Researcher: The target is a GIY-YIG domain-containing protein from Desulfovibrionaceae.

Target sequence: MTPDSWQVYLLECADGTLYCGITCDMERRLAQHNGAAPGGARYTRGRRPVRLLASRACSCKADALRLECAIKAKPRHAKITFLLEGEKKQC

Starting nanobody, with each chain numbered sequentially: ELQLVESGGGLVQAGGSLTVSCAASGRISKNSAMGWSRQAPGKERELVAGISSIGITNYADSVKGRFTISRDNAKNTLYLQMNSLKPEDTAMYYCAAGRVWVPGRLDLELYDYWGQGTQVTVSG

Here is the predicted structure of the unmutated complex.
């Protein structure tokens, strides 16, 4: 009921590609991506299993959305490093 | 605001077991990563175990197989079960919380908040 902190996450998919998203409930979202709960994403459905590669808790949804957008713009090899360093980029 | 309070430390004989706990107060997100570090007299602080918001664990090689980290998000409580304790495990044990999780990394820099510690002393 009470909203939790939002987080930005990176998943490693079975094909080695990365999926970036945001959620307020990482456990539920990961279960959704892996098909243990309804509501996953089309991209990860065909690339299961996925595993949590990195995550960052954000103070609000707007910050999570900005960071998600910035991470998506990064090349694969830079996504984790950028997530660890936090938001400094515009969307 | 965010406070981490450790408890459960004490004196235990070598080969014994002890569980330390960390109560988190304030606005700890269930999305936070948590961990335990320790500092022995004359040594640098080292992270011994970490756990993600969804239960993925990291352990230092020095404690792997002997220590178990766990968390109860409903109670905002972190635990470290320590088995087969050795005199070199004697240290002040500190609870930690951070915004970032990366599997396989036990870096102090990943943790933003620390408690005041609980002393564990292993004799014999």
């Amino acid at each position: 009921m009470t909203p939790d902190s939002w987080q930005v996450y990176l998943l490693e998919c079975a094909d080695g590609t990365l999926y970036c998203g945001i959620t307020c409930d990482m456990e539920r979202r990961l279960a959704q991506h892996n098909g243990a709960a309804p509501g996953g994403a089309r991209y990860t459905r065909g690339r299961r299993p996925v595993r949590l590669l990195a995550s960052r808790a954000c103070s609000c949804k707007a910050d999570a959305l900005r960071l998600e957008c910035a991470i998506k713009a990064k090349p694969r090899h830079a996504k984790i490093t950028f997530l660890l360093e936090g938001e400094k980029k515009q969307c | 605001e965010l406070q981490l309070v450790e408890s459960g430390g004490g004196l235990v004989q070598a080969g014994g077991s002890l569980t330390v706990s960390c109560a988190a107060s304030g606005r700890i997100s269930k999305n936070s990563a948590m961990g335990w570090s320790r500092q022995a007299p004359g040594k640098e602080r080292e992270l011994v175990a970490g756990i993600s918001s969804i239960g993925i664990t990291n352990y230092a090689d020095s404690v792997k197989g002997r220590f178990t980290i766990s968390r109860d998000n409903a109670k905002n409580t972190l635990y470290l079960q320590m088995n087969s304790l050795k005199p070199e495990d004697t240290a002040m044990y500190y609870c930690a919380a951070g915004r970032v999780w990366v599997p396989g990394r036990l870096d102090l820099e990943l943790y933003d908040y620390w408690g005041q510690g609980t002393q564990v002393t292993v004799s014999g």

Modeller: All structures and binding changes here are computed predictions, not measurements.

Researcher: Is the nanobody's Arg27Ile variant a stronger or weaker binder than the starting design?

Modeller: Neither; it is predicted to bind about equally. Neither side chain at this CDR1 position holds a lasting target contact, and Arg27 stays.

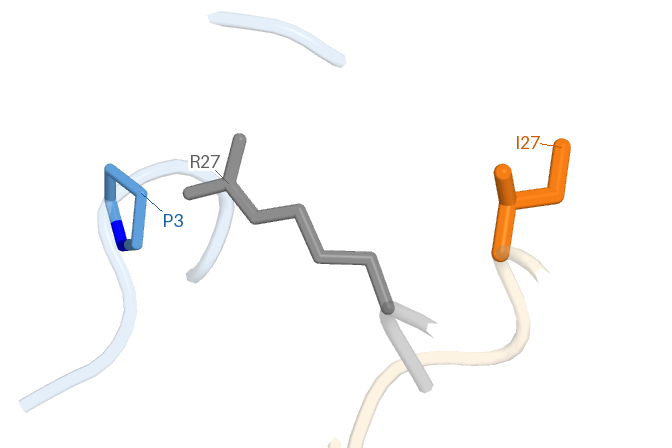
Arg27Ile near target Pro3, with the old side chain gray, the new one orange and target residues blue. In every panel, a dashed line is a polar contact in that particular model; a bond that most other predictions lack is treated as absent in the text.

Researcher: What does Arg105Thr do to complex formation?

Modeller: It is predicted to disfavour it. Arg105, in CDR3, only grazes target Leu84, and the threonine variant has no reliable pose, so the contacts leave the loss unexplained.

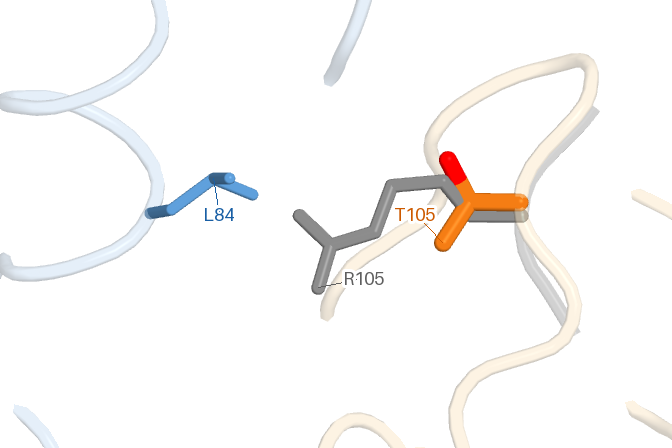
Arg105Thr beside target Leu84.

Researcher: Would Arg99Glu raise or lower binding?

Modeller: Lower it, the predictions say. Arg99 in CDR3 rests against target Ala57, their backbones hydrogen bonded, and lies near the like-charged target Arg56. Reversing the charge looks attractive on paper, yet the variant cannot be placed confidently.

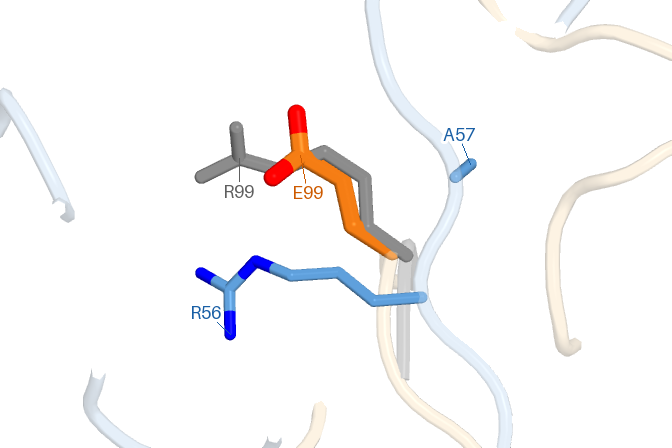
Arg99Glu with target Arg56 and Ala57.

Researcher: How does Val102Lys bind compared with the running best?

Modeller: About the same, as modelled. Lysine keeps this CDR3 position's contact with target Leu84 and reaches target Ile80, presumably using its hydrocarbon stem. Binder Arg27 and Ser29 also gain polar contacts with target Asp4, but there is no net benefit, so valine stays.

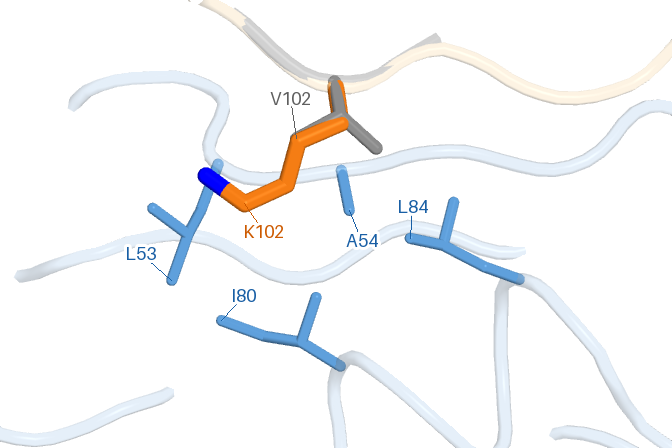
Val102Lys among target Leu53, Ala54, Ile80 and Leu84.

Researcher: Does Val100Gln make a stronger or weaker binder?

Modeller: A weaker one, by prediction. Val100 in CDR3 lies against target Arg56 and Leu84, whereas glutamine yields no dependable pose. A polar amide probably suits this greasy contact poorly.

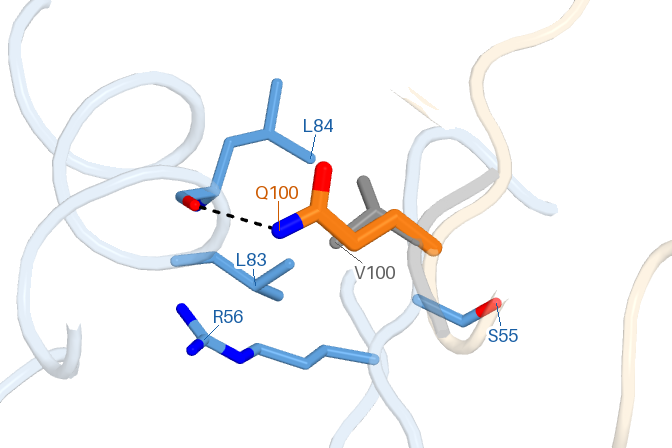
Val100Gln with target Ser55, Arg56, Leu83 and Leu84.

Researcher: Predict the effect of Val100Asn on complex formation.

Modeller: It is predicted to be disfavoured, again with an uncertain pose. Shortening the amide is no rescue, which suggests that the site prefers valine's nonpolar, branched shape.

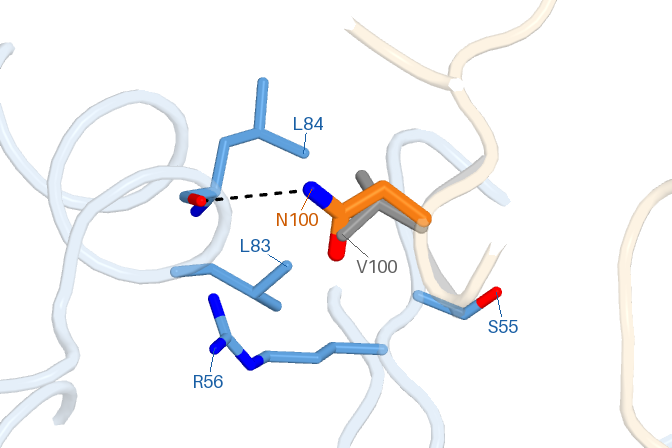
Val100Asn with target Ser55, Arg56, Leu83 and Leu84.

Researcher: Should Asn31Val raise or lower binding?

Modeller: Neither; expected binding is about unchanged. Asn31 in CDR1 hydrogen bonds to target Gln7 and the target's Ser5 backbone. Valine only brushes target Gln7 and Ala57, but binder Lys30 gains a hydrogen bond to the target's Ser59 backbone, which may compensate. Asn31 stays.

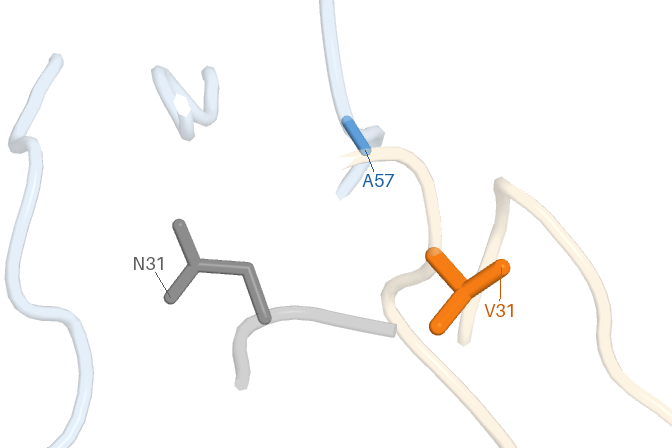
Asn31Val near target Ala57, with the old binder laid onto the new pose.

Researcher: How does the Asn31Arg variant bind?

Modeller: More weakly than the running best, as modelled. No trustworthy pose emerges; arginine may be too large for asparagine's place against target Gln7.

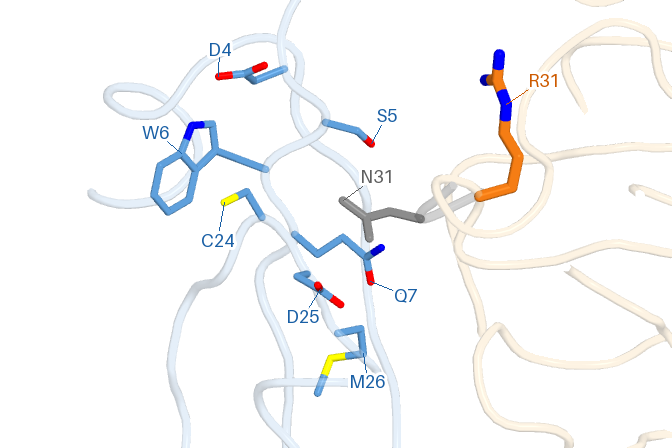
Asn31Arg with target Asp4, Ser5, Gln7 and Met26 among its neighbours.

Researcher: Is Arg99Lys + Trp101Phe + Val102Ile a stronger or weaker binder?

Modeller: A stronger one, by prediction, and it becomes the running best. Lys99 and Phe101 preserve CDR3's backbone hydrogen bonds to target Ala57 and Ser55, while the close approach to positively charged target Arg56 is absent in this pose. Ile102 touches target Ala54 as well as Leu84. Binder Ser53 gains a hydrogen bond to target Gln7, and binder Val100 reaches target Leu83. Fuller packing may help, but no single substitution can take the credit.

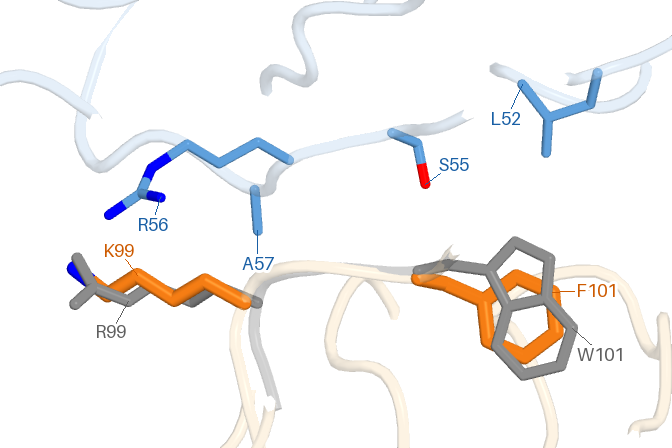
Arg99Lys + Trp101Phe with target Leu52, Ser55, Arg56 and Ala57.

Researcher: What does Asp107Ser do to complex formation?

Modeller: It is predicted to leave it essentially unaffected. This CDR3 position has no consistent target contact with either residue, and Asp107 is retained.

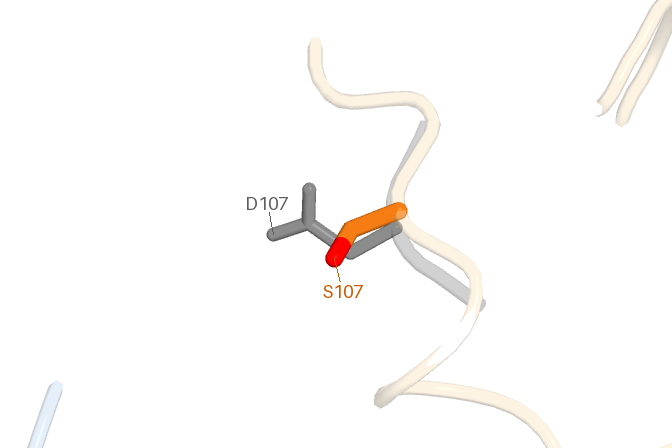
Asp107Ser, with no target residue close enough to draw.

Researcher: Would Ser32Leu raise or lower binding?

Modeller: Raise it, according to the predictions, and it is carried forward. Serine at this CDR1 position has no stable target contact, while leucine just reaches target Ala57. Binder Pro103 meanwhile loses its contact with target Leu53. These small shifts do not clearly explain the gain.

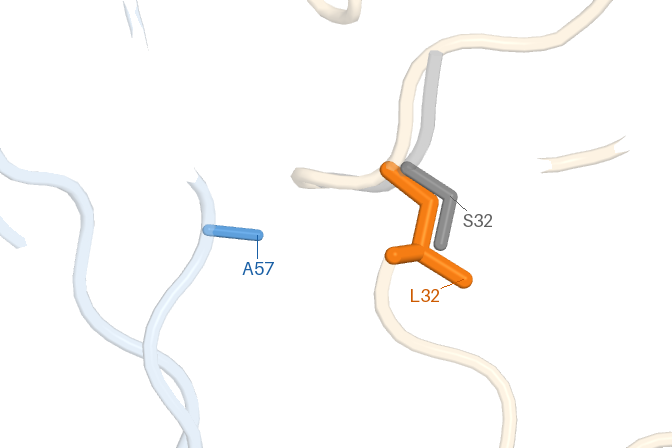
Ser32Leu beside target Ala57.

Researcher: How does Arg27Gln compare with the running best?

Modeller: Its modelled binding is much the same. Arginine now skims target Asp4 and glutamine does not, suggesting that this contact matters little. Arg27 remains.

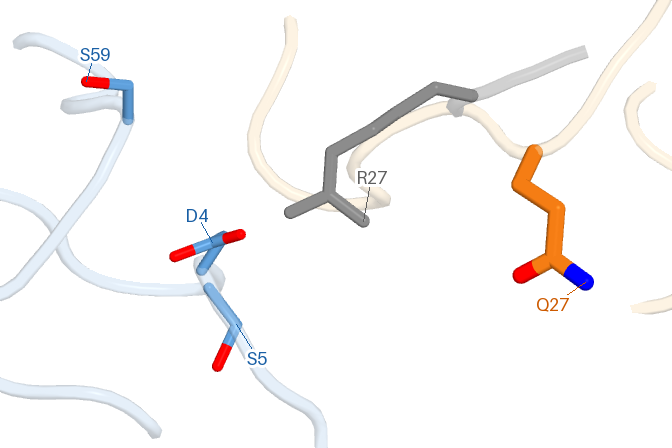
Arg27Gln with target Asp4, Ser5 and Ser59.

Researcher: Does Asn31Leu give a stronger or weaker binder?

Modeller: A far weaker one, by prediction. Leucine gives up the hydrogen bonds to target Ser5 and Gln7 and finds no lasting contact itself. Binder Leu32 gains packing, but binder Ser53 and Val100 lose contacts with target Gln7 and Leu83, respectively. Since valine was tolerated in an earlier background, bulk may matter more than lost polarity.

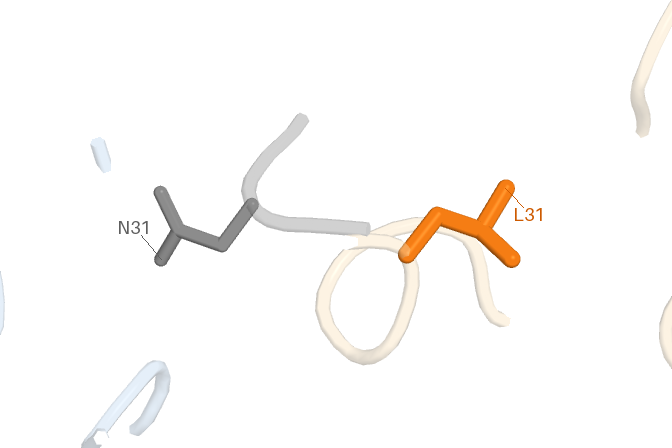
Asn31Leu, with the old binder laid onto the new pose and no target residue close enough to draw.

Researcher: Predict the effect of Pro103Leu on complex formation.

Modeller: It is predicted to be strongly favoured, giving a new running best. Proline in CDR3 rests on target Leu52; leucine instead lies against target Arg51 and Leu53 and forms a backbone hydrogen bond with the latter. Proline lacks a backbone NH, so replacing it plausibly extends pairing along the target strand. Binder Ile102 also moves from target Ala54 and Leu84 to Ile80, and binder Glu109 meets target Leu84.

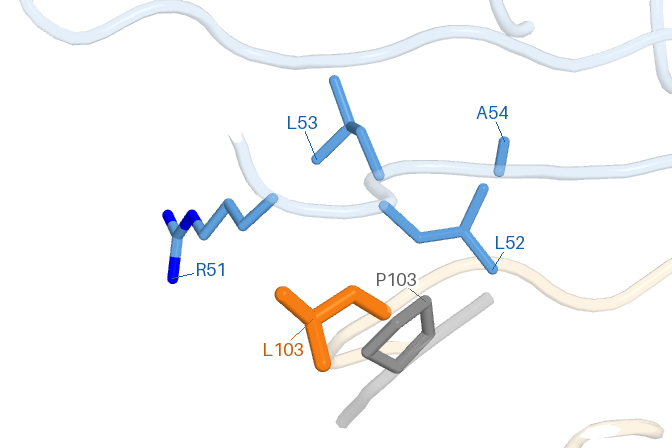
Pro103Leu along target Arg51, Leu52, Leu53 and Ala54.

Researcher: Would Lys99Arg + Asp107Pro + Glu109Ser raise or lower binding?

Modeller: It is expected to lower it, so none is kept. Arg99 adds a salt bridge to target Asp4, but Ser109 barely reaches target Leu84, where glutamate packed. Pro107, like aspartate, makes no steady contact. Lost packing or a constrained CDR3 could be responsible; this step cannot separate the substitutions.

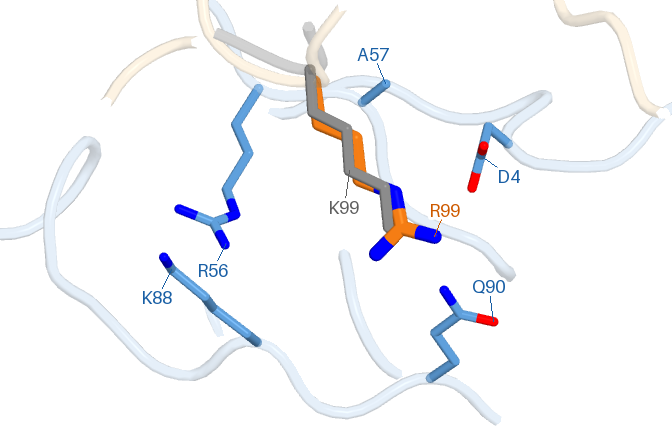
Lys99Arg with target Asp4, Arg56, Ala57, Lys88 and Gln90.

Researcher: How does Ile56Thr + Phe101Trp + Leu103Pro bind?

Modeller: Far more weakly than the running best, as modelled. Thr56 in CDR2 loses isoleucine's packing against target Leu52, while Trp101 keeps the backbone bond to target Ser55. Pro103 forfeits the bond to target Leu53. The earlier single substitution makes proline the likeliest cause, though the others may contribute.

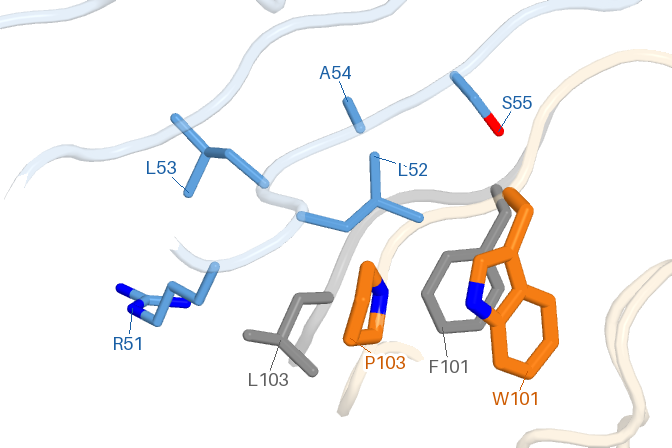
Leu103Pro + Phe101Trp along target Arg51 through Ser55.

Researcher: Is Ser53Arg a stronger or weaker binder?

Modeller: A much weaker one, by prediction. Serine in CDR2 lightly touches target Gln7, and arginine has no settled target contact. Its bulk or charge may fit poorly, but the contacts do not explain so large a loss.

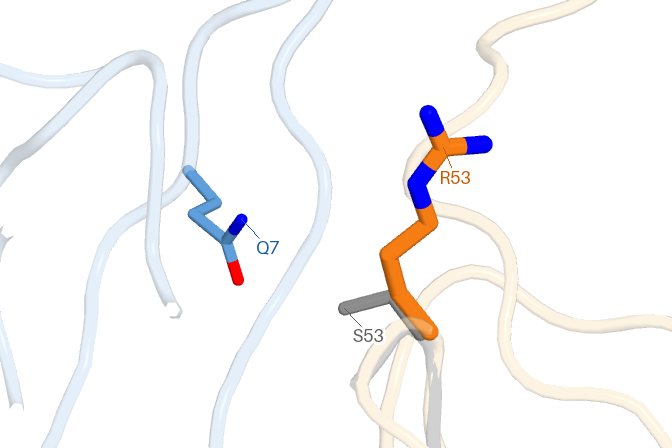
Ser53Arg near target Gln7.

Researcher: Which design is best overall?

Modeller: The one carrying Ser32Leu + Arg99Lys + Trp101Phe + Val102Ile + Pro103Leu. It is predicted to bind far better than the start, with a confidently modelled interface.

Its sequence: ELQLVESGGGLVQAGGSLTVSCAASGRISKNLAMGWSRQAPGKERELVAGISSIGITNYADSVKGRFTISRDNAKNTLYLQMNSLKPEDTAMYYCAAGKVFILGRLDLELYDYWGQGTQVTVSG

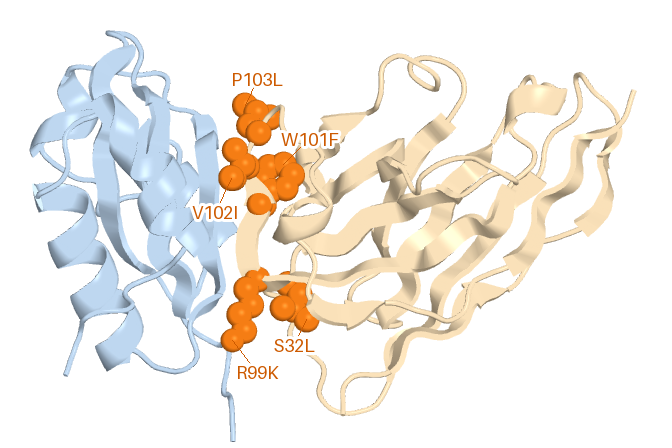
The final complex, with the target pale blue, the binder pale orange and side chains that differ from the start as orange spheres.

Researcher: What does this target want from a binder?

Modeller: The predictions favour a CDR3 that pairs with the target's strand, joining the backbones of binder Lys99, Phe101 and Leu103 to target Ala57, Ser55 and Leu53. They favour nonpolar side chains around that pairing: binder Val100 and Ile102 cover the target helix at Ile80, Leu83 and Leu84, joined by binder Glu109 and Leu110. In CDR2, Ile54 meets target Met26 and Glu27, and Ile56 meets target Leu52.

Near target Gln7, they favour compact residues such as binder Asn31 and Ser53, with leucine at binder position 32. On the binder, they argue against proline at 103, long side chains at 31, arginine at 53, amides at 100, glutamate at 99 and threonine at 105.